The site on this bacterial histidine kinase poses a problem of mixed chemistry. Its helices expose leucines and alanines interspersed with charged and polar side chains, so a binder has to cover greasy surface without stranding a charge away from water.

The target sequence is: MTPATREALDQLARELHDRAGQDLTAAILDLEFFRGQVIHEEDLSQLLAALRRTLEQVREATQTLRQLAK

The starting design, a 94-residue minibinder, is: SNILNRIILRLAKLLLPLFRKFVKETDDPEIVLQVGKIFADLLSTLLSGIKGLDKSVFDELIKEAEEIGKDDREFVKKAAKIVKDAIKKQKKKN

Co-folded model of the target and the binder:
């Protein structure tokens, strides 16, 4: 693995954590704030579960990318 | 609804440019393929969260993945196809 590839992995991990993590967290908070205002509680619960799983996967992916860069 | 579609589209449109930038900067076939699988999994989970998502959301994302795959390097084409196929699978389930 070249130094350029290592740097690209580190940058991707940073951007994924910072940008995707922030936007997912904001979306989760927005949806929780509007709980009861969305059309169907079942659809809201399903979306929130998927966003929380995606956020956890972003955190895991960040760790994986940083390990690949070592 | 419209707000749910907009949230999903915004999040997915954040992920694909990150993947595109990475594959353009990286000549390691094994790493590019691993990152492609990671992004395919992220998109699969995200897109699975809503029933009745507009087909245009999927079609826009598929088009974006196809653009990434217009790279001459075969491992980039393969990684972009992994991402595209994940989006197509979610479109069929929706």
């Amino acid at each position: 693995m070249t130094p350029a590839t290592r740097e690209a992995l580190d940058q991707l991990a940073r951007e994924l954590h910072d940008r995707a993590g922030q936007d997912l967290t904001a979306a989760i908070l927005d949806l929780e704030f509007f709980r009861g205002q969305v059309i169907h509680e079942e659809d809201l619960s399903q979306l929130l579960a998927a966003l929380r799983r995606t956020l956890e996967q972003v955190r895991e992916a960040t760790q994986t990318l940083r390990q690949l860069a070592k | 609804s419209n707000i749910l579609n907009r949230i999903i589209l915004r999040l997915a449109k954040l992920l694909l440019p990150l993947f595109r930038k990475f594959v353009k900067e990286t000549d390691d076939p094994e790493i590019v393929l691993q990152v492609g699988k990671i992004f395919a999994d992220l998109l699969s989970t995200l897109l699975s969260g809503i029933k009745g998502l507009d087909k245009s959301v999927f079609d826009e994302l598929i088009k974006e993945a196809e653009e990434i795959g217009k790279d001459d390097r075969e491992f980039v084409k393969k990684a972009a196809k992994i991402v595209k196929d994940a989006i197509k699978k979610q479109k069929k389930k929706n």

All structures and outcomes here are computed predictions, with no experimental check. The binder meets the target mainly through its first two helices. Each trial edits the template, meaning the best design so far, and is compared with it.

Trial 1 is Phe22Met + Gln34Phe, which the prediction places below the template. In the binder's first helix, Met22 touches the same target residues as the ring it replaces: Ala8, Leu9 and Leu12. In the second, Phe34 rests on target Thr64 and Leu68, where glutamine only grazed Leu68. A flexible methionine may fill its space less well than a ring, but the two edits cannot be separated.

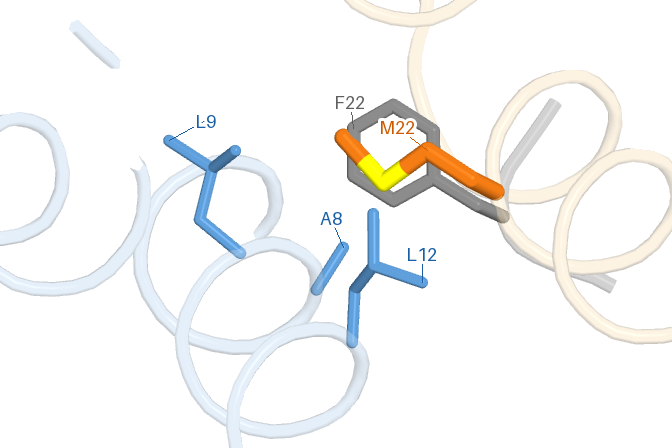
Phe22Met beside target Ala8, Leu9 and Leu12, with the old side chain gray, the new one orange and target residues blue. The close-ups each come from a single predicted structure, whose polar contacts are dashed; a bond that most other predictions lack is treated as absent in the text.

In trial 2 the binder takes Leu14Thr + Val35Leu, and predicted binding is impaired. Leu14, in the first helix, lies across target Arg19, Ala20 and Asp23. Threonine keeps Arg19 and hydrogen-bonds to Asp23 but loses Ala20, while Leu35 firms up a marginal contact with target Leu12. An exposed hydrogen bond competes with water and may not repay the lost nonpolar cover.

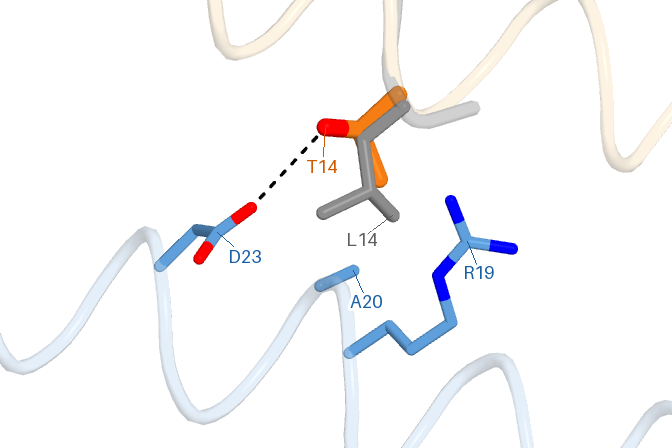
Leu14Thr with target Arg19, Ala20 and Asp23.

Computationally, the binder in trial 3, carrying Ile7Arg + Phe22Leu + Phe39Trp, binds far less favorably than the template. Arg7 trades a hydrophobic contact with target Leu31 for Ala27 and a salt bridge to target Asp30. Leu22 keeps the old partners, and Trp39, in the second helix, extends from target Leu12 to Leu16 and Leu65. The added contacts evidently do not guarantee a better fit.

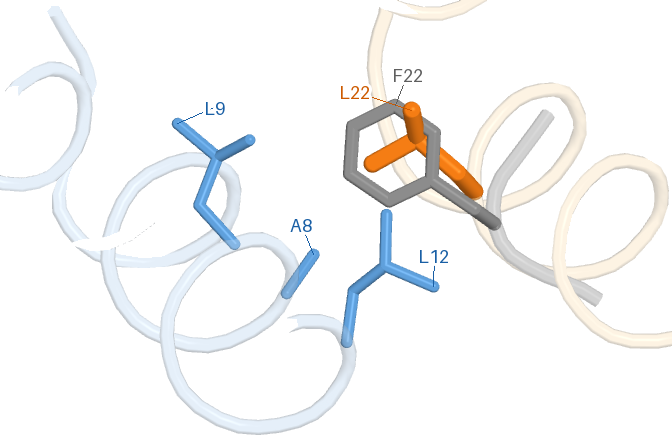
Phe22Leu with target Ala8, Leu9 and Leu12.

Trial 4, Leu14Arg + Leu18Ile + Ile38Thr, gives a weaker predicted binder than the template. Arg14 forms a salt bridge with target Asp23 but brings its positive charge near target Arg19. Ile18 leaves target Glu15 and Leu16 for Arg19, and Thr38 settles against target Ala61, Thr64 and Leu65. The whole binder shifts, which makes blame hard to assign.

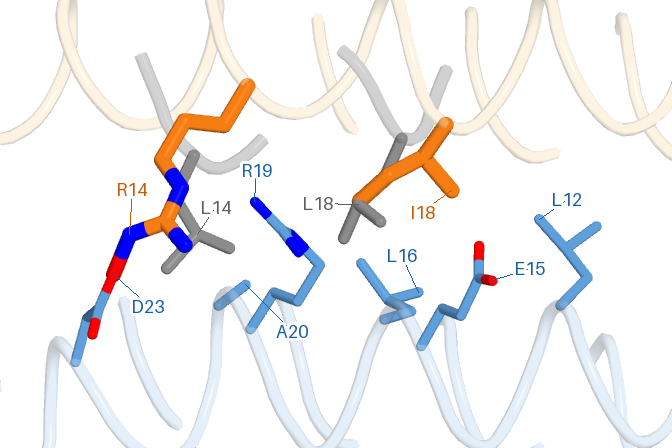
Leu14Arg and Leu18Ile with target Leu12, Glu15, Leu16, Arg19, Ala20 and Asp23.

In trial 5, the Glu25Arg + Leu46Phe + Lys51Leu variant shows greatly reduced binding in the model. Arg25 turns faint contacts into packing on target Ala8 and a hydrogen bond to Gln11, while the loop residue Leu51 finds no steady partner. Phe46 lies against target Leu51 and Thr54, but the backbone hydrogen bond from this position to Thr54 disappears. Its neighbor Thr45 loses target Arg53 and Thr54, suggesting that the ring unseats the end of the second helix.

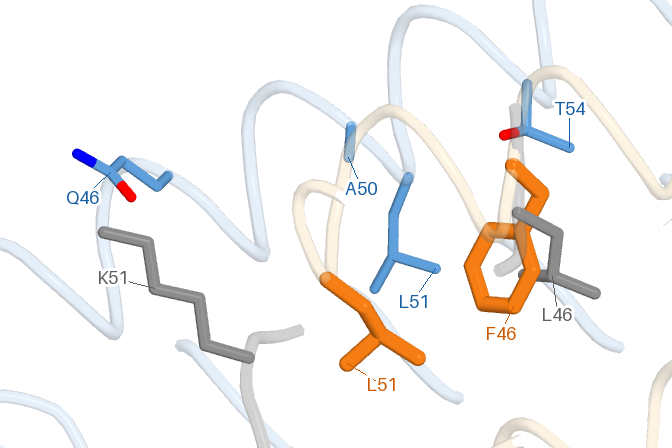
Leu46Phe and Lys51Leu with target Gln46, Ala50, Leu51 and Thr54.

For the complex in trial 6, Leu18Val + Phe22Trp is predicted to reduce affinity sharply. The shorter Val18 keeps target Glu15 but no longer reaches Leu16. Trp22 retains the phenylalanine's partners and adds a hydrogen bond to the backbone of target Ala8, yet the salt bridge from binder Lys21 to target Glu15 breaks. Shrinking one side chain and enlarging another a turn away may disturb how the helix sits.

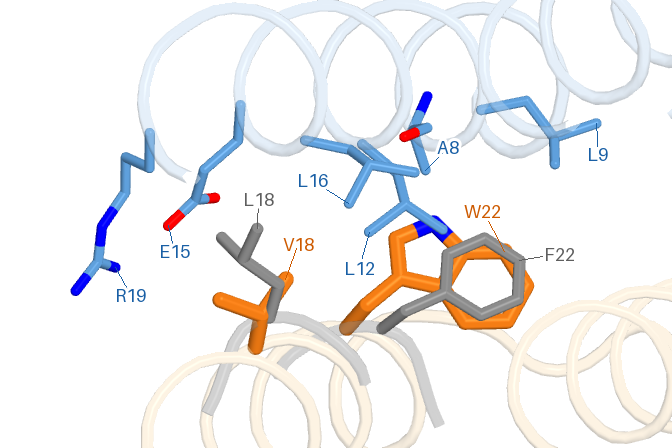
Phe22Trp and Leu18Val with target Ala8, Leu9, Leu12, Glu15, Leu16 and Arg19.

Trial 7, Leu11Tyr + Gln34Ala + Asp41Ser, lands far below the template in the prediction. Positions 34 and 41 are at the fringe of the interface before and after. Tyr11 keeps leucine's hold on target Asp23 and Leu24, adding Ala27 and a hydrogen bond to the Asp23 backbone. However, two backbone hydrogen bonds vanish, from binder Leu46 to target Thr54 and from binder Gly49 to target Leu47. The bulkier ring may lever that region away.

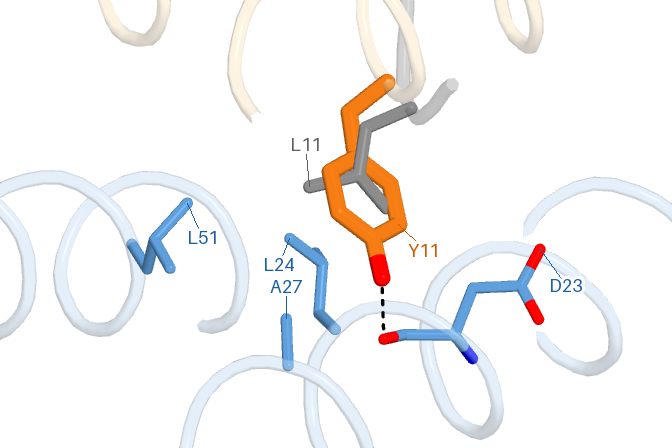
Leu11Tyr with target Asp23, Leu24, Ala27 and Leu51.

Trial 8 introduces Ile38Gln + Lys51Glu, and modelled binding suffers. Gln38 leans on target Ala61 and Thr64, which isoleucine only brushed, and position 51 still has no steady partner. The first helix rearranges its contacts, with binder Ile7, Leu11 and Leu14 losing target Leu31, Asp23 and Ala20, respectively. The contacts at the edited sites do not explain this.

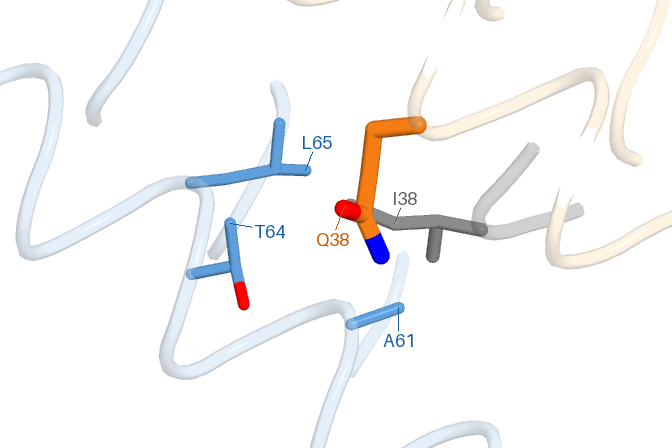
Ile38Gln with target Ala61, Thr64 and Leu65.

Trial 9 carries Leu4Phe + Leu42Ile and is computed to bind more favorably than the template. Near the start of the first helix, Leu4 touches only target Leu47, whereas Phe4 spreads over Asp43, Leu44 and Leu47. In the second helix, Ile42 keeps target Val58 but gives up Leu16 and Gln57. A broad ring covering exposed leucines is a plausible source of the gain, though neither edit is tested alone. Both enter the template.

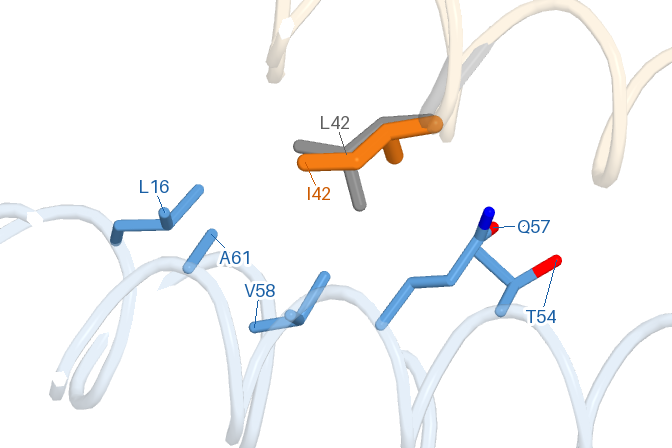
Leu42Ile with target Leu16, Thr54, Gln57, Val58 and Ala61.

The Ile50Val + Lys51Val + Phe75Tyr variant of trial 10 is predicted to be about equivalent to the template. In the loop, Val50 loosens the contact with target Leu47 and Val51 just skims target Gln46. Position 75, in the fourth helix, has no steady target contact with either ring. These changes look peripheral, and the template stays.

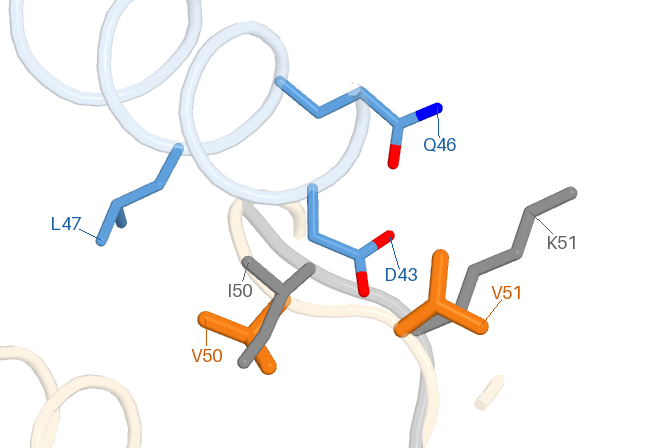
Ile50Val and Lys51Val with target Asp43, Gln46 and Leu47.

In trial 11, Phe4Met + Lys21Ser + Ile38Phe shows essentially unchanged binding in the model. Met4 keeps target Leu44 and Leu47 but drops Asp43, and Ser21 gives up the salt bridge to target Glu15. Phe38 now sits firmly on target Ala61, Thr64 and Leu65. Gains may offset losses, or the salt bridge may contribute little. None of these edits is kept.

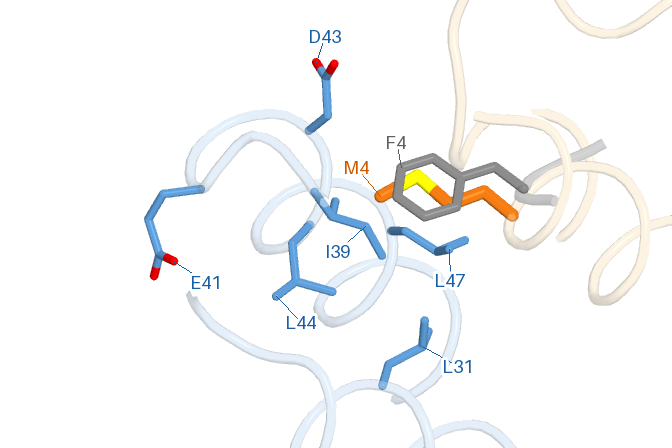
Phe4Met with target Leu31, Ile39, Glu41, Asp43, Leu44 and Leu47.

Trial 12, Phe4Met + Glu25Leu + Leu46Tyr, is expected to reduce affinity. Met4 this time loses target Leu44, and Leu25 gains a firmer contact with target Ala8. Tyr46 preserves the backbone hydrogen bond to target Thr54 and reaches Leu24 and Leu51, while binder Leu11 loses target Asp23 and Leu24. Since Met4 also appears in a neutral variant, suspicion falls on the tyrosine crowding out Leu11.

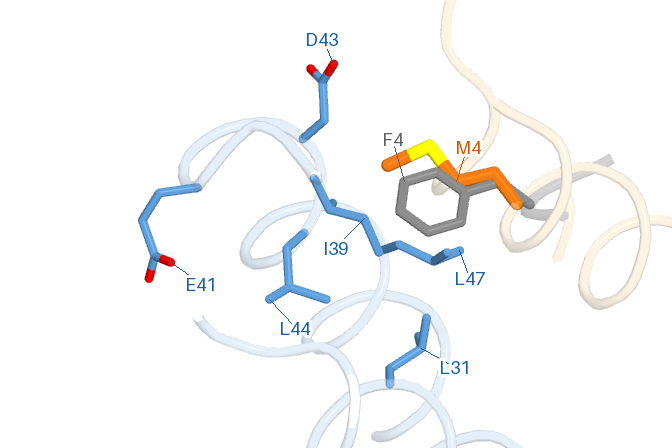
Phe4Met shown against target Leu31, Ile39, Glu41, Asp43, Leu44 and Leu47.

The prediction puts trial 13, Ala12Gly + Gly52Ser, about level with the template. Position 12, in the first helix, has no steady target contact either way, and Ser52 in the loop only grazes target Asp43. Little changes at the interface, and the template stands.

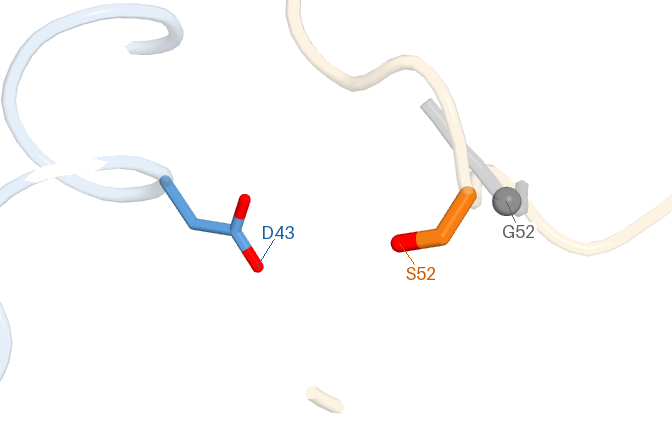
Gly52Ser with target Asp43.

Trial 14 changes the binder by Phe22Asn + Phe39Leu, and a large predicted impairment follows. Asn22 holds only target Leu12, giving up Ala8 and Leu9, and Leu39 loses its own contact with Leu12. Both rings that covered this leucine are gone, and a small polar amide is probably a poor substitute on so nonpolar a patch.

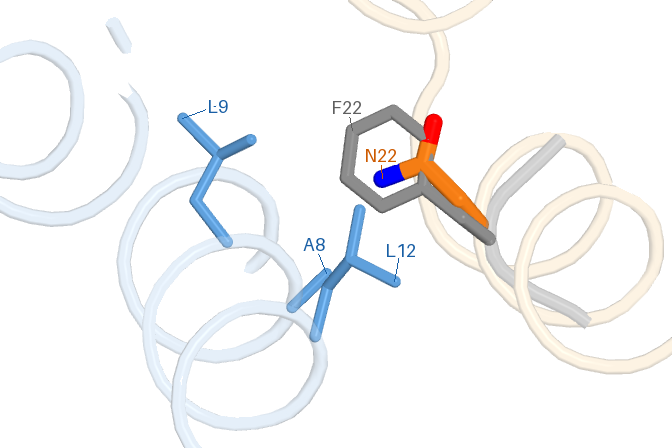
Phe22Asn with target Ala8, Leu9 and Leu12.

With Pro17Lys + Gln34Glu + Lys51Val, the binder in trial 15 compares favorably with the template in the computation. Lys17, unlike the proline, approaches the target, but next to the like-charged Arg19. Glu34 loosens the contact with target Leu68, and Val51 gains one with target Asp43. These contacts explain little, and Val51 has already appeared in a neutral variant. Removing a mid-helix proline could steady the first helix, but that is an inference. All three edits join the template.

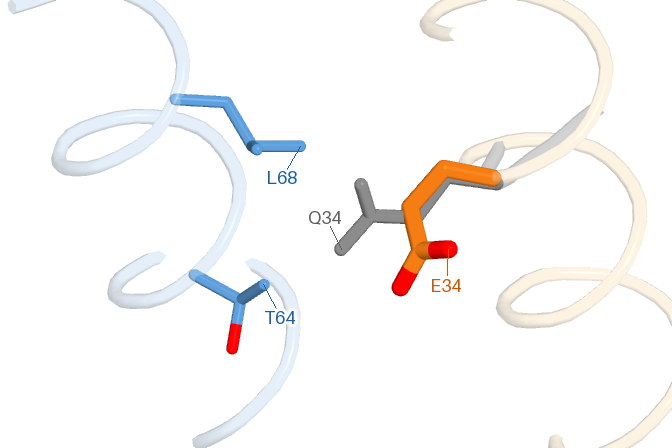
Gln34Glu with target Thr64 and Leu68.

Trial 16, Phe22Val + Leu46His, is a much weaker predicted binder than the template. Val22 reaches only target Leu12, losing Ala8 and Leu9. His46 still touches and hydrogen-bonds to target Thr54, though the backbone bond is gone. Binder Phe4, Ile7 and Ile8 also lose target Leu44, Leu31 and Leu47, respectively, so the first helix appears loosened at both ends.

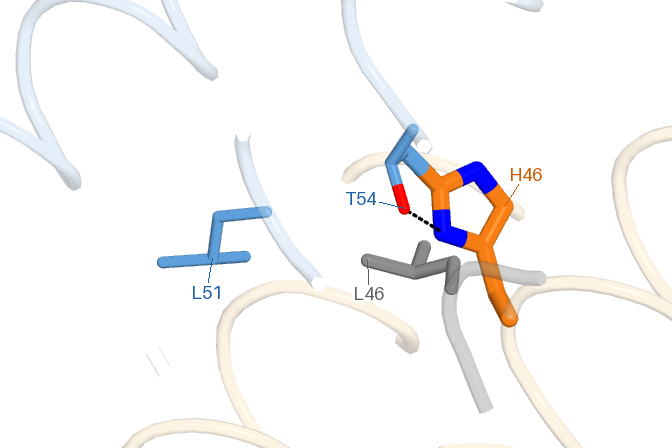
Leu46His with target Leu51 and Thr54.

In trial 17, Phe4Thr + Arg10Leu + Leu18Phe shows reduced binding in the model. The template's Phe4 spans target Leu31, Leu44 and Leu47, whereas Thr4 reaches only Leu47. Leu10 drops a faint contact with target Asp23, and Phe18 adds target Arg19 to Glu15 and Leu16. Uncovering the leucines is a likely cost, although the second helix also loses contacts with target Val58 and Gln57.

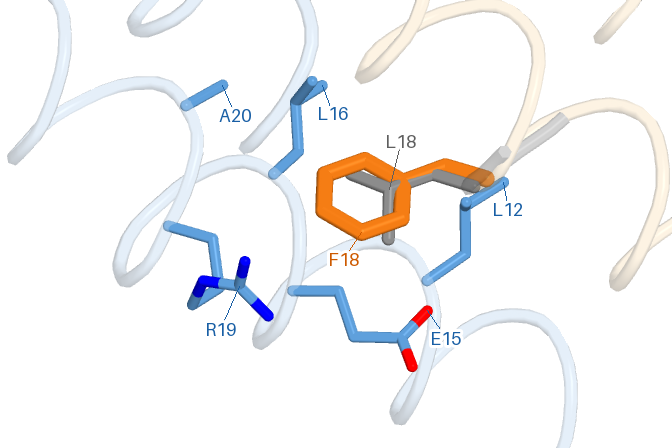
Leu18Phe with target Leu12, Glu15, Leu16, Arg19 and Ala20.

The best design overall comes from trial 15 and carries Leu4Phe + Pro17Lys + Gln34Glu + Leu42Ile + Lys51Val. It is predicted to bind better than the starting design, with a confidently modelled interface.

Its sequence is: SNIFNRIILRLAKLLLKLFRKFVKETDDPEIVLEVGKIFADILSTLLSGIVGLDKSVFDELIKEAEEIGKDDREFVKKAAKIVKDAIKKQKKKN

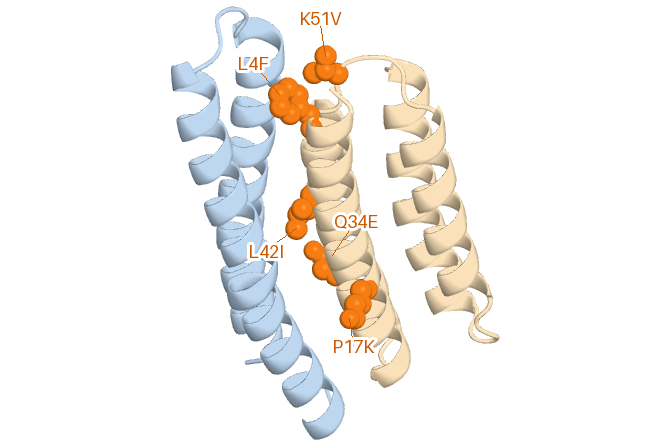
The final complex, with the target pale blue, the binder pale orange and the side chains that differ from the start as orange spheres.

Because edits always come in groups, the lessons rest on patterns across trials. The predictions favor a continuous hydrophobic stripe along the binder's first helix. At one end, position 4 suits a large nonpolar side chain over target Leu31, Leu44 and Leu47, supported by Ile7 and Ile8. Leucines at 11, 14 and 18 cover the target's middle stretch, from Glu15 to Leu24. At the other end, Phe22 covers target Ala8, Leu9 and Leu12, and every variant replacing it fares worse.

On the second helix, the predictions favor Phe39 against target Leu12, Ile42 against Val58, Thr45 hydrogen-bonded to Gln57, and Leu46 with its backbone bonded to Thr54. Positions 12, 50, 52 and 75 tolerate the modest changes tried. The things to avoid are rings at 11 or 46, a small polar residue at 4, and trading the stripe's nonpolar side chains for hydrogen bonds or salt bridges.